Biochemist: The target is a flavodoxin-like domain-containing protein from Bacteria, and the binder is a 68-residue minibinder.
Target sequence: MADRILVTYASRTGSTIGVAQAIAATLTEQGMQVDVIPMPDVKELNLYKAVIAGSAIQGGVWLPEAMHFLQKHRAALNQRPFAAFLVCMTLAMGGGKYREHVSTWMQPVRSLVKTRSEGLFAGALDIKKIPSLGDRIKFRLSVIFRIWEEGDHRDWNAIRIWASALPKLLL
Starting binder, the first parent sequence: SFKVALFKSAVLFASSLPDDLSDELEEEIEDAVLSATKKIFEANGGELTEEEKDQPVFFMDMMGGDQQ

Computed backbone of the complex, before any changes:
């Protein structure tokens, strides 16, 4: 029977979902059974040999629902191999100069669950999808000030390379 | 710098907006704030230095909001 792996995520505008799906597709191509489930919908972890969990970033941390997932399942997650990823627009800035800073945003995750690998990925910015007026204004100001560009900044090759290395680290 | 202060002021204003505005008023506010801020930014050179870009206020993932 093939190993069963959970890829679980928390996202607000959908770019993190696409990253989770790309990770799962890569693992499926390597012969694994992969479930892709939003974190609020995960009921139990006993079916899974390993867990890969990722979240969008808000305020320099994983989304509140993602941190709640880690807290709720802390014991089960620490009983099996675990890898974490994040998706943020800061990694679309400055040609990679902020990777070390962004890596520090994993520290709250590391304090709850031992990670065997951490993926740091740029996201996508589609301002029309943002429901809050204040947030839309903030992101459009960032575009006006040329801090970053609207659009899809996800590096699918980097995501696939990271995911393809996970079986050796998790299994 | 004035351009960093301009950005900070505009972000603070955006963060202070009430949740219960009509769609029409929201659009009008958004257009007014962005147009005014853009004109002032461009009148002051329309660029930030690399040092200015390192200011924490420009790390939008630190300011919150749903973009991922």
């Amino acid at each position: 029977m093939a190993d069963r792996i959970l890829v679980t995520y928390a996202s607000r505008t959908g770019s993190t979902i696409g990253v989770a799906q790309a990770i799962a597709a890569t693992l499926t191509e390597q012969g694994m059974q992969v479930d892709v489930i939003p974190m609020p919908d995960v009921k139990e972890l006993n079916l899974y040999k390993a867990v890969i969990a990722g979240s969008a970033i808000q305020g320099g941390v994983w989304l509140p629902e993602a941190m709640h997932f880690l807290q709720k399942h802390r014991a089960a997650l620490n009983q099996r191999p675990f890898a974490a990823f994040l998706v943020c627009m800061t990694l679309a800035m400055g040609g990679g100069k902020y990777r070390e800073h962004v890596s520090t945003w994993m520290q709250p995750v590391r304090s709850l669950v031992k990670t065997r690998s951490e993926g740091l990925f740029a996201g996508a910015l589609d301002i029309k999808k943002i429901p809050s007026l204040g947030d839309r204004i903030k992101f459009r100001l960032s575009v006006i000030f040329r801090i970053w560009e609207e659009g899809d900044h996800r590096d699918w090759n980097a995501i696939r390379i990271w995911a393809s290395a996970l079986p050796k680290l998790l299994l | 710098s004035f351009k960093v202060a301009l950005f900070k002021s505009a972000v603070l204003f955006a963060s202070s907006l009430p949740d219960d505005l009509s769609d029409e008023l929201e659009e009008e506010i958004e257009d007014a704030v962005l147009s005014a801020t853009k004109k002032i930014f461009e009148a002051n050179g329309g660029e930030l230095t690399e040092e200015e870009k390192d200011q924490p206020v420009f790390f939008m993932d630190m300011m919150g909001g749903d973009q991922q």
Every structure and binding outcome discussed here comes from computer prediction, not from a measurement. Take the first mutant: E30S and L34V in the binder's second helix, with Q68R at its C-terminal end. What is the expected binding outcome relative to the parent sequence?

Structural biologist: Likely comparable, by prediction, so the parent sequence stays as it is. In the parent, the binder's Glu30 forms salt bridges with target Arg136 and Arg140; Ser30 keeps only a hydrogen bond to Arg140. Val34 still touches Arg140 and Ile144 but loses Leu141. Gln68 has a dense set of hydrogen bonds around target Thr13 to Thr16, and Arg68 trades them for simple contact with Thr13 and Ile130. One possible reason for the small net effect is that the binder's Asp31 picks up a salt bridge with Arg140, replacing some of the lost charge pairing.

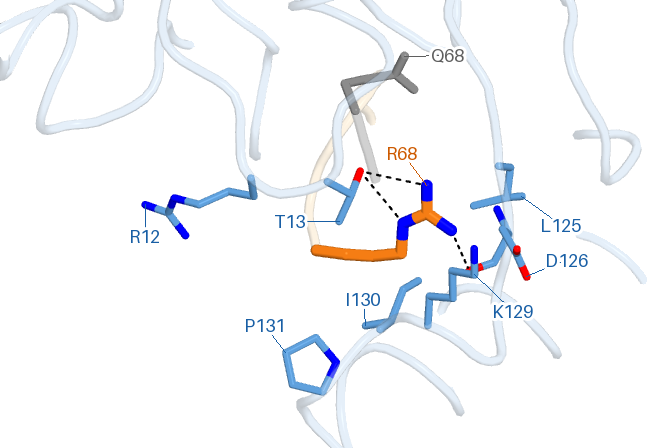
Close-up of Q68R with the old binder laid onto the new pose: old side chain gray, new one orange, and target residues, including Thr13, Leu125 and Ile130, blue. Only one of the repeated predictions is pictured each time, with dashes for its possible hydrogen bonds; the text counts only contacts that most of the models share.

Biochemist: Next, a single swap in the third helix, D61E. Is this mutant going to bind the target worse?

Structural biologist: No, about equally, according to the prediction, and the parent sequence is unchanged. Asp61 sits against target Ile57, Cys88 and Trp105, and its side chain hydrogen-bonds to Thr90 and to the backbone of Met89 and Thr90. Glu61 keeps all of that, losing only a backbone link to Gly60. The likely reason is that glutamate has the same charge and is only slightly longer.

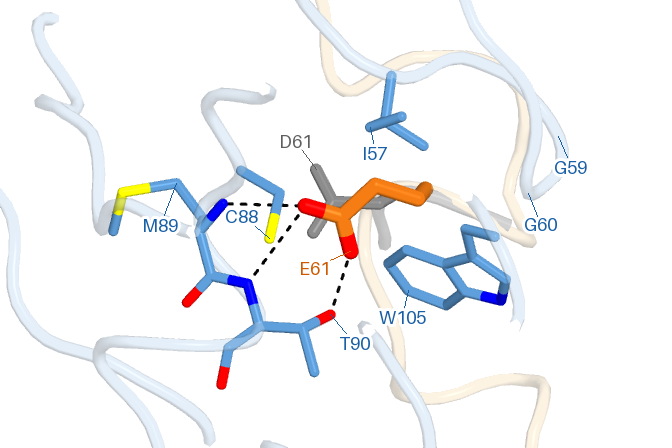
Close-up of D61E, with target residues including Ile57, Met89, Thr90 and Trp105.

Biochemist: Suppose the parent sequence acquires P56I in the third helix plus Q67G and Q68M in the C-terminal tail. Which direction would binding move?

Structural biologist: Upward, most likely, and the predicted gain is large. This mutant becomes the parent sequence. Pro56 has no lasting target contact, whereas Ile56 rests on target Ile147. Gly67 only grazes the target. Met68 gives up Gln68's side-chain hydrogen bonds, keeps backbone ones to Thr13, Gly14 and Ser15, and lies against Cys88 and Met89. Nearby, the binder's Val57 gains contact with Met93 and Tyr98. Added nonpolar contact may be the reason, but the three swaps arrive together, so none can claim the gain.

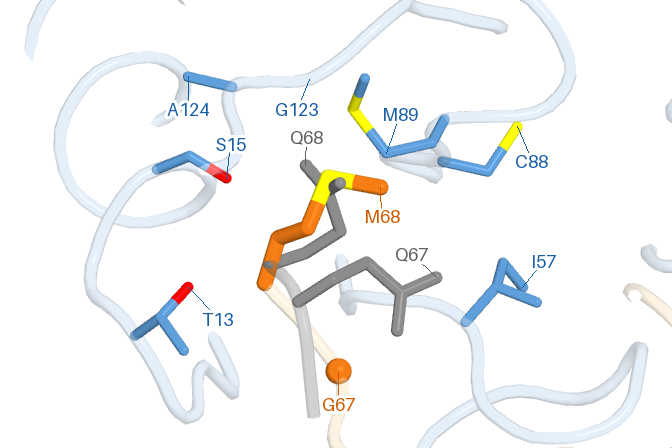
Close-up of Q68M and Q67G, with target residues including Thr13, Ser15, Cys88 and Met89.

Biochemist: On that new parent, what is expected of L34Y in the second helix with D54S and F58A in the third?

Structural biologist: Likely impaired relative to the parent sequence, which the prediction therefore leaves in place. Leu34 touches target Ile137, Arg140, Leu141 and Ile144; Tyr34 keeps only Arg140 and Ile144. Asp54 has a salt bridge with Lys97 and a hydrogen bond to Tyr98, and Ser54 loses both. Phe58 lies against Tyr98 and His101, while Ala58 reaches nothing. A plausible reason is the combined loss of charge pairing and nonpolar surface, though the shares can't be separated.

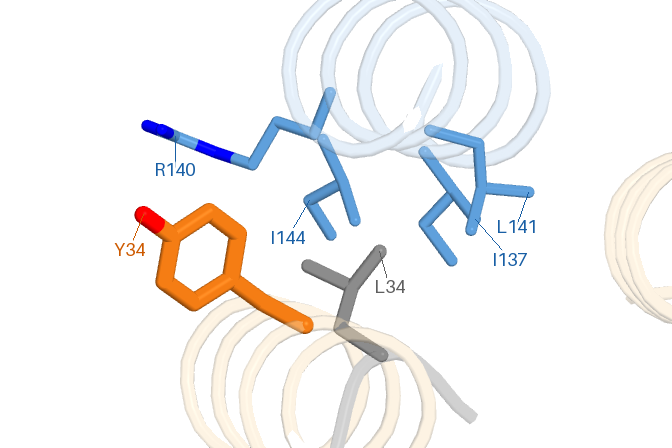
Close-up of L34Y, with target residues Ile137, Arg140, Leu141 and Ile144.

Biochemist: Now F7K in the first helix, with I56T and D61M in the third. Does this mutant bind worse?

Structural biologist: Yes, worse, the model predicts, and the parent sequence holds. Lys7 keeps Phe7's contacts with target Leu141, Ser142 and Phe145 and even adds a hydrogen bond to the backbone of Lys138. Thr56 still touches Ile147. Met61 loses Asp61's hydrogen bond to Thr90, keeps Trp105, and gains Tyr98 and His101. The lost hydrogen bond may matter, since methionine's side chain is a poor substitute for a charged one, but the contacts alone don't settle it.

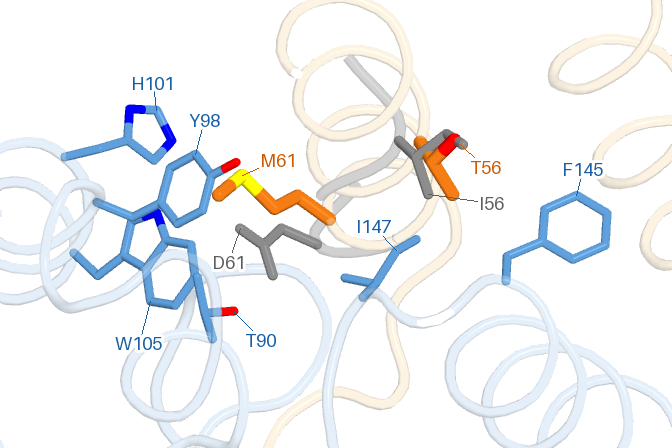
Close-up of D61M and I56T, with target residues including Thr90, Tyr98, Trp105 and Ile147.

Biochemist: If the parent sequence instead takes F7K and S15L in the first helix and L34D in the second, where does binding go?

Structural biologist: Downward, most likely, and by a large predicted margin. The parent sequence stays. Lys7 again holds Phe7's contacts, adding Ile147 and a hydrogen bond to Ser142. Position 15 has no lasting contact with either side chain. Asp34 gains a salt bridge with target Arg140 but loses Leu34's contacts with Ile137 and Leu141. One inference is that a charged side chain is a poor match for those nonpolar neighbors, even with an arginine close by. Still, three swaps share the result.

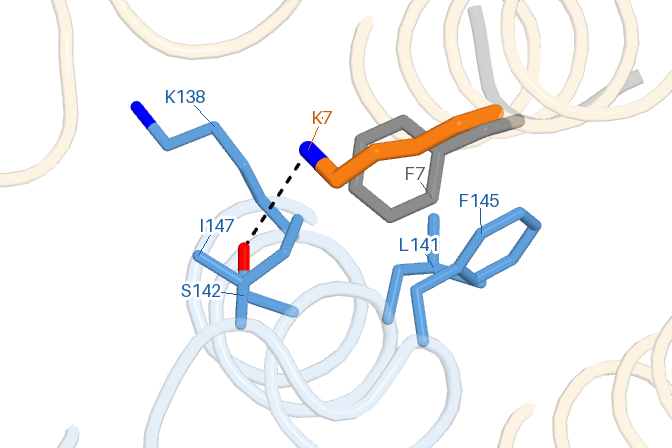
Close-up of F7K, with target residues Lys138, Leu141, Ser142, Phe145 and Ile147.

Biochemist: Consider A14Q in the first helix, G46Q in the loop before the third helix, and I56N in the third helix itself. What is the expected outcome?

Structural biologist: Likely impaired, and severely, in the prediction, so nothing is carried forward. Yet the swapped positions keep their partners: Gln14 still touches target Ile137, Asn56 still touches Ile147, and Gln46 bonds to Arg146 through its side chain where Gly46 used its backbone. The visible losses lie elsewhere, as the binder's Glu26 and Glu30 both lose their salt bridges with Arg136. That lost charge pairing may contribute, but the contacts don't show which swap is to blame.

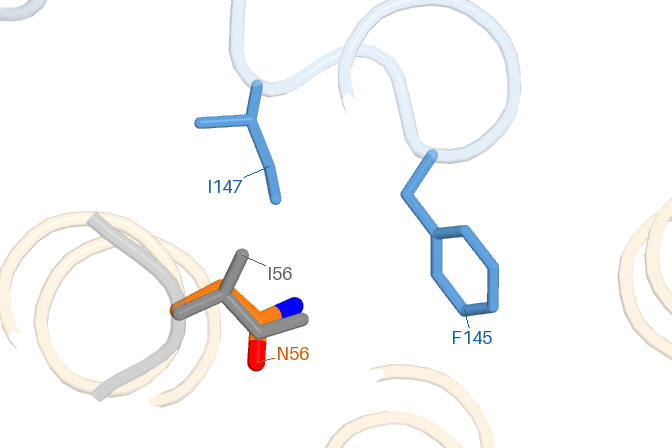
Close-up of I56N, with target residues Phe145 and Ile147.

Biochemist: A single swap near the end of the second helix: F41L. Is it going to bind worse?

Structural biologist: No, about equally, as modelled, and the parent sequence remains. Phe41 rests on target Ile144 and Phe145, and Leu41 touches the same pair. A few contacts slip elsewhere, including the backbone hydrogen bond from the binder's Gly46 to Arg146. Leucine is nonpolar too, so the likely reading is that this spot needs a greasy side chain more than an aromatic ring.

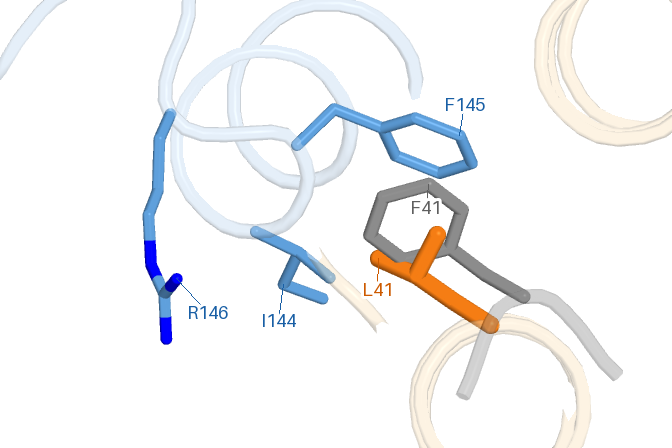
Close-up of F41L, with target residues Ile144, Phe145 and Arg146.

Biochemist: What if the parent sequence acquires G65M, in the tail just after the third helix?

Structural biologist: Upward, most likely, is the prediction, and M65 joins the parent sequence. Gly65 has only light contact with the target, whereas Met65 lies against Lys138 and Phe139. The binder's Ser15 also gains a hydrogen bond to Lys138, while its Met60 leaves Lys138 and Phe139 for Met93 and Ile147. Because this swap stands alone, the gain belongs to it. The probable reason is that a long nonpolar side chain covers surface that glycine, having none, leaves open.

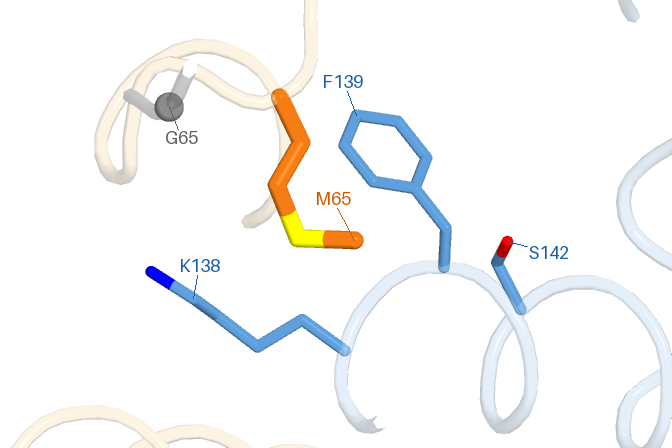
Close-up of G65M with the old binder laid onto the new pose, and target residues Lys138, Phe139 and Ser142.

Biochemist: Three acidic residues change next: E26L in the second helix, and D54L and D61Y in the third. What should we expect?

Structural biologist: Likely impaired, the model suggests, so the parent sequence is kept. Leu26 still touches target Leu133 but loses Glu26's salt bridge with Arg136. Leu54 still touches Tyr98 but loses Asp54's salt bridge with Lys97 and its hydrogen bond to Tyr98. Tyr61 keeps Trp105 and adds Gly59 and Gly60, at the cost of hydrogen bonds to Thr90 and His101. The simplest inference is that uncharged side chains can't pair with the target's arginine and lysine, although the three effects remain tangled.

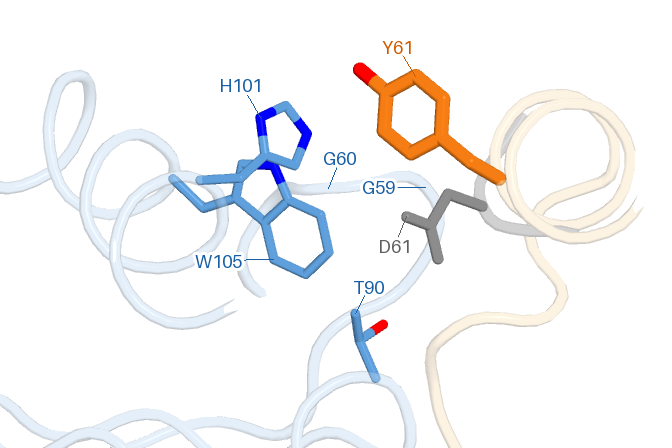
Close-up of D61Y, with target residues including Gly59, Gly60, Thr90, His101 and Trp105.

Biochemist: V33T and E42Y in the second helix, together with D61E in the third. Does this mutant bind worse?

Structural biologist: No, better, by prediction, and all three swaps enter the parent sequence. Thr33 grazes target Ile137 just as Val33 does. Tyr42 lightly touches Ile144 and Arg146, where Glu42 has no lasting contact. Glu61 gives up Asp61's hydrogen bond to Thr90, keeps the one to His101, and adds one to Trp105 as well as contact with Gly60. D61E alone is predicted neutral in the starting design, but the parent is different now, so the credit can't be divided. The changes are small, and the contacts explain the gain only in part.

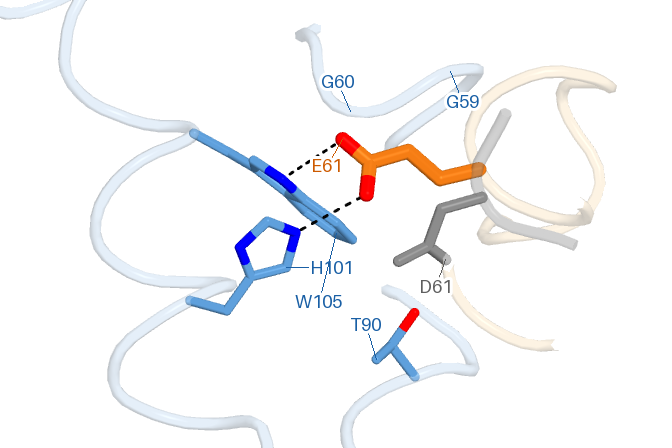
Close-up of D61E in the later parent, with target residues including Gly60, Thr90, His101 and Trp105.

Biochemist: Suppose L17I is added, in the loop after the first helix. Which way does binding move?

Structural biologist: Probably nowhere; the prediction stays flat, and so does the parent sequence. Leu17 rests on target Leu133, and Ile17 does the same. The two side chains are equally greasy and the same size, which likely explains the tie.

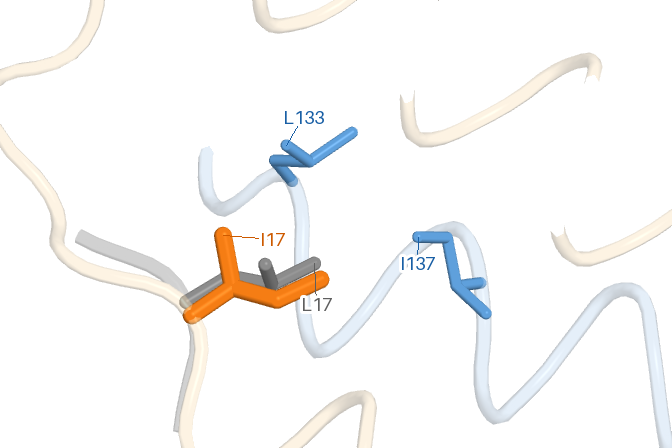
Close-up of L17I, with target residues Leu133 and Ile137.

Biochemist: And V11A, in the middle of the first helix?

Structural biologist: Likely comparable to the parent sequence, which the prediction gives no reason to change. Val11 touches target Lys138, and the smaller Ala11 still does. Presumably little rides on the extra bulk of valine here.

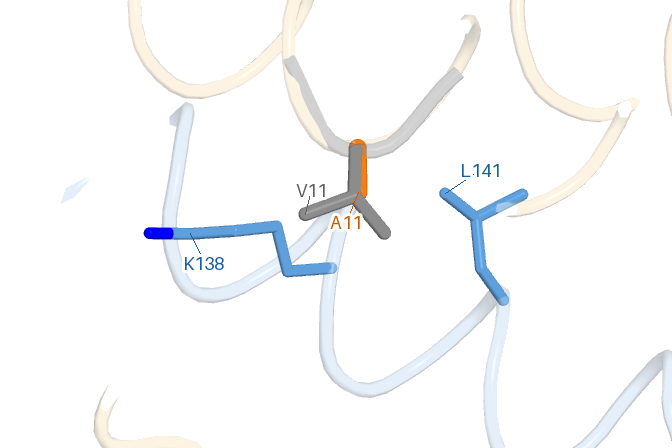
Close-up of V11A, with target residues Lys138 and Leu141.

Biochemist: Back to the C-terminal residue, with M68T. Is this one going to bind worse?

Structural biologist: No, about equally, in the model's estimate, and Met68 stays in the parent sequence. Met68 touches target Thr13, Met89, Ile130 and Phe139, with a backbone hydrogen bond to Ser15. Thr68 drops Met89 and Ile130 but hydrogen-bonds through its side chain to Thr13 and to the backbone of Ala124. New polar contacts may offset the lost nonpolar ones.

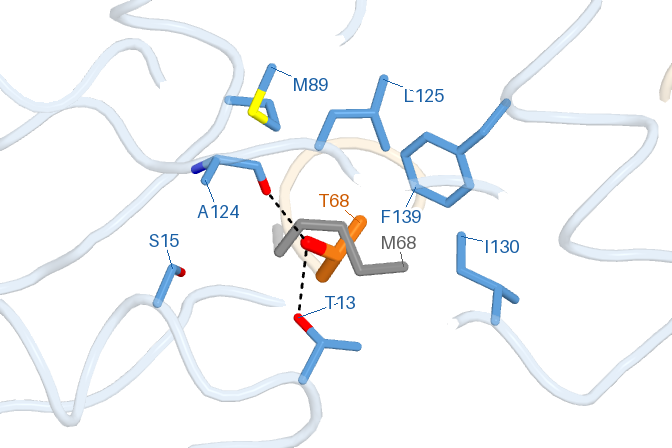
Close-up of M68T, with target residues including Thr13, Met89, Ala124, Ile130 and Phe139.

Biochemist: What if the parent sequence takes E61K, reversing the charge in the third helix?

Structural biologist: Probably nothing moves; predicted binding is flat and Glu61 is retained. Lys61 loses the hydrogen bonds to target His101 and Trp105, yet stays against Gly60 and Trp105 and adds Gly59. The inference is that neither the negative charge nor those hydrogen bonds are decisive here.

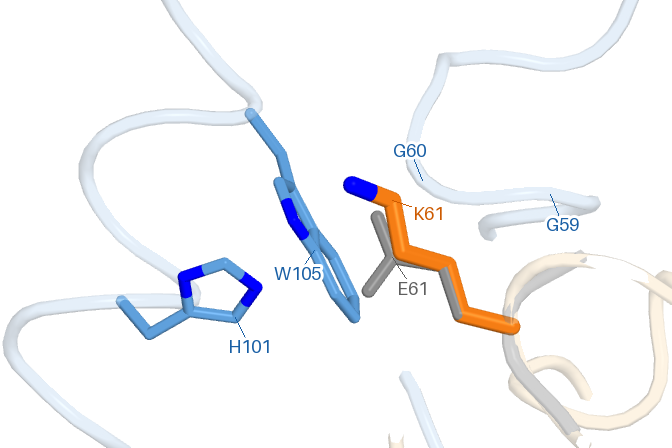
Close-up of E61K, with target residues Gly59, Gly60, His101 and Trp105.

Biochemist: Then E26F and I29Y in the second helix, with D66N in the tail. What is the expected outcome?

Structural biologist: Likely impaired, by prediction, and the parent sequence stands. Phe26 keeps target Leu133 and gains Ile137 but loses the salt bridge with Arg136. Ile29 touches the target lightly, and Tyr29 not at all. Asn66 keeps a hydrogen bond to the backbone of Gly59 but loses the one to Gly60, along with contact with Ile57. Lost charge pairing at Arg136 is a reasonable suspect, but not an isolated one.

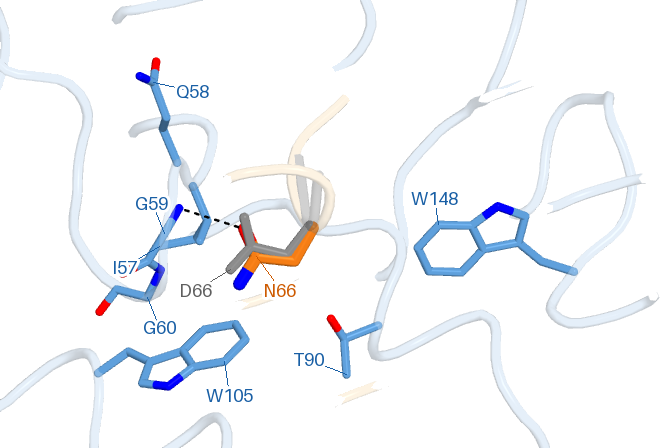
Close-up of D66N, with target residues including Ile57, Gly59, Gly60 and Trp105.

Biochemist: So which sequence comes out best overall?

Structural biologist: The mutant that brought in V33T, E42Y and D61E, on top of P56I, Q67G, Q68M and G65M. It is predicted to bind far better than the starting design, and its modelled interface is confident.
Best design: SFKVALFKSAVLFASSLPDDLSDELEEEIEDATLSATKKIFYANGGELTEEEKDQIVFFMEMMGMDGM

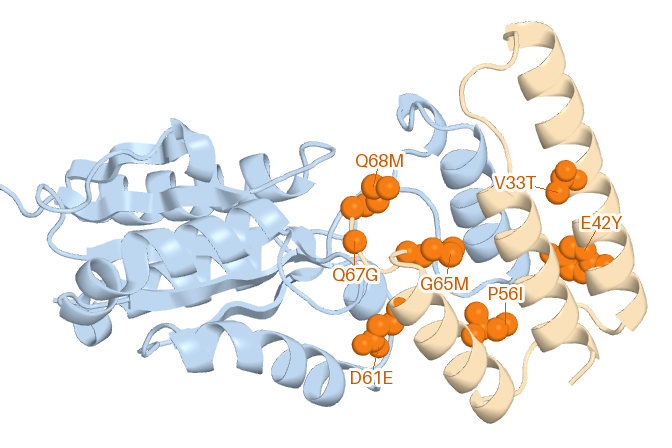
The whole final complex, target pale blue and binder pale orange, with side chains that differ from the start shown as orange spheres.

Biochemist: What, then, does this target want from a binder?

Structural biologist: The predictions favor a nonpolar face on the first two helices, set against target Leu133, Ile137, Leu141, Ile144 and Phe145. Positions 7, 17, 34 and 41 supply much of it. Exact shape matters little at 17 and 41, where Ile and Leu are tolerated, and Ala serves at 11. Lys at 7, and Tyr or Asp at 34, appear only in losing combinations, so they are best avoided, though not proven culprits.

Around that face, acidic side chains suit the target's basic residues: Glu26 and Glu30 toward Arg136, and Asp54 toward Lys97. Every mutant that neutralizes 26 or 54 is predicted worse, always with other swaps present. Position 30 is less clear, since E30S sits in a neutral mutant.

At the third helix and tail, Met65 has the firmest support, as a lone swap that helps. Ile56 belongs to a strongly improved trio, and its polar replacements appear only in losing mutants. Position 68 accepts Met or Thr, and 61 accepts Asp, Glu or Lys beside Trp105, while Met and Tyr at 61 occur only in losing combinations. The safest course the predictions favor is to fill bare spots with nonpolar side chains, keep the acidic partners of Arg136 and Lys97, and test bundled swaps singly before blaming or crediting any one of them.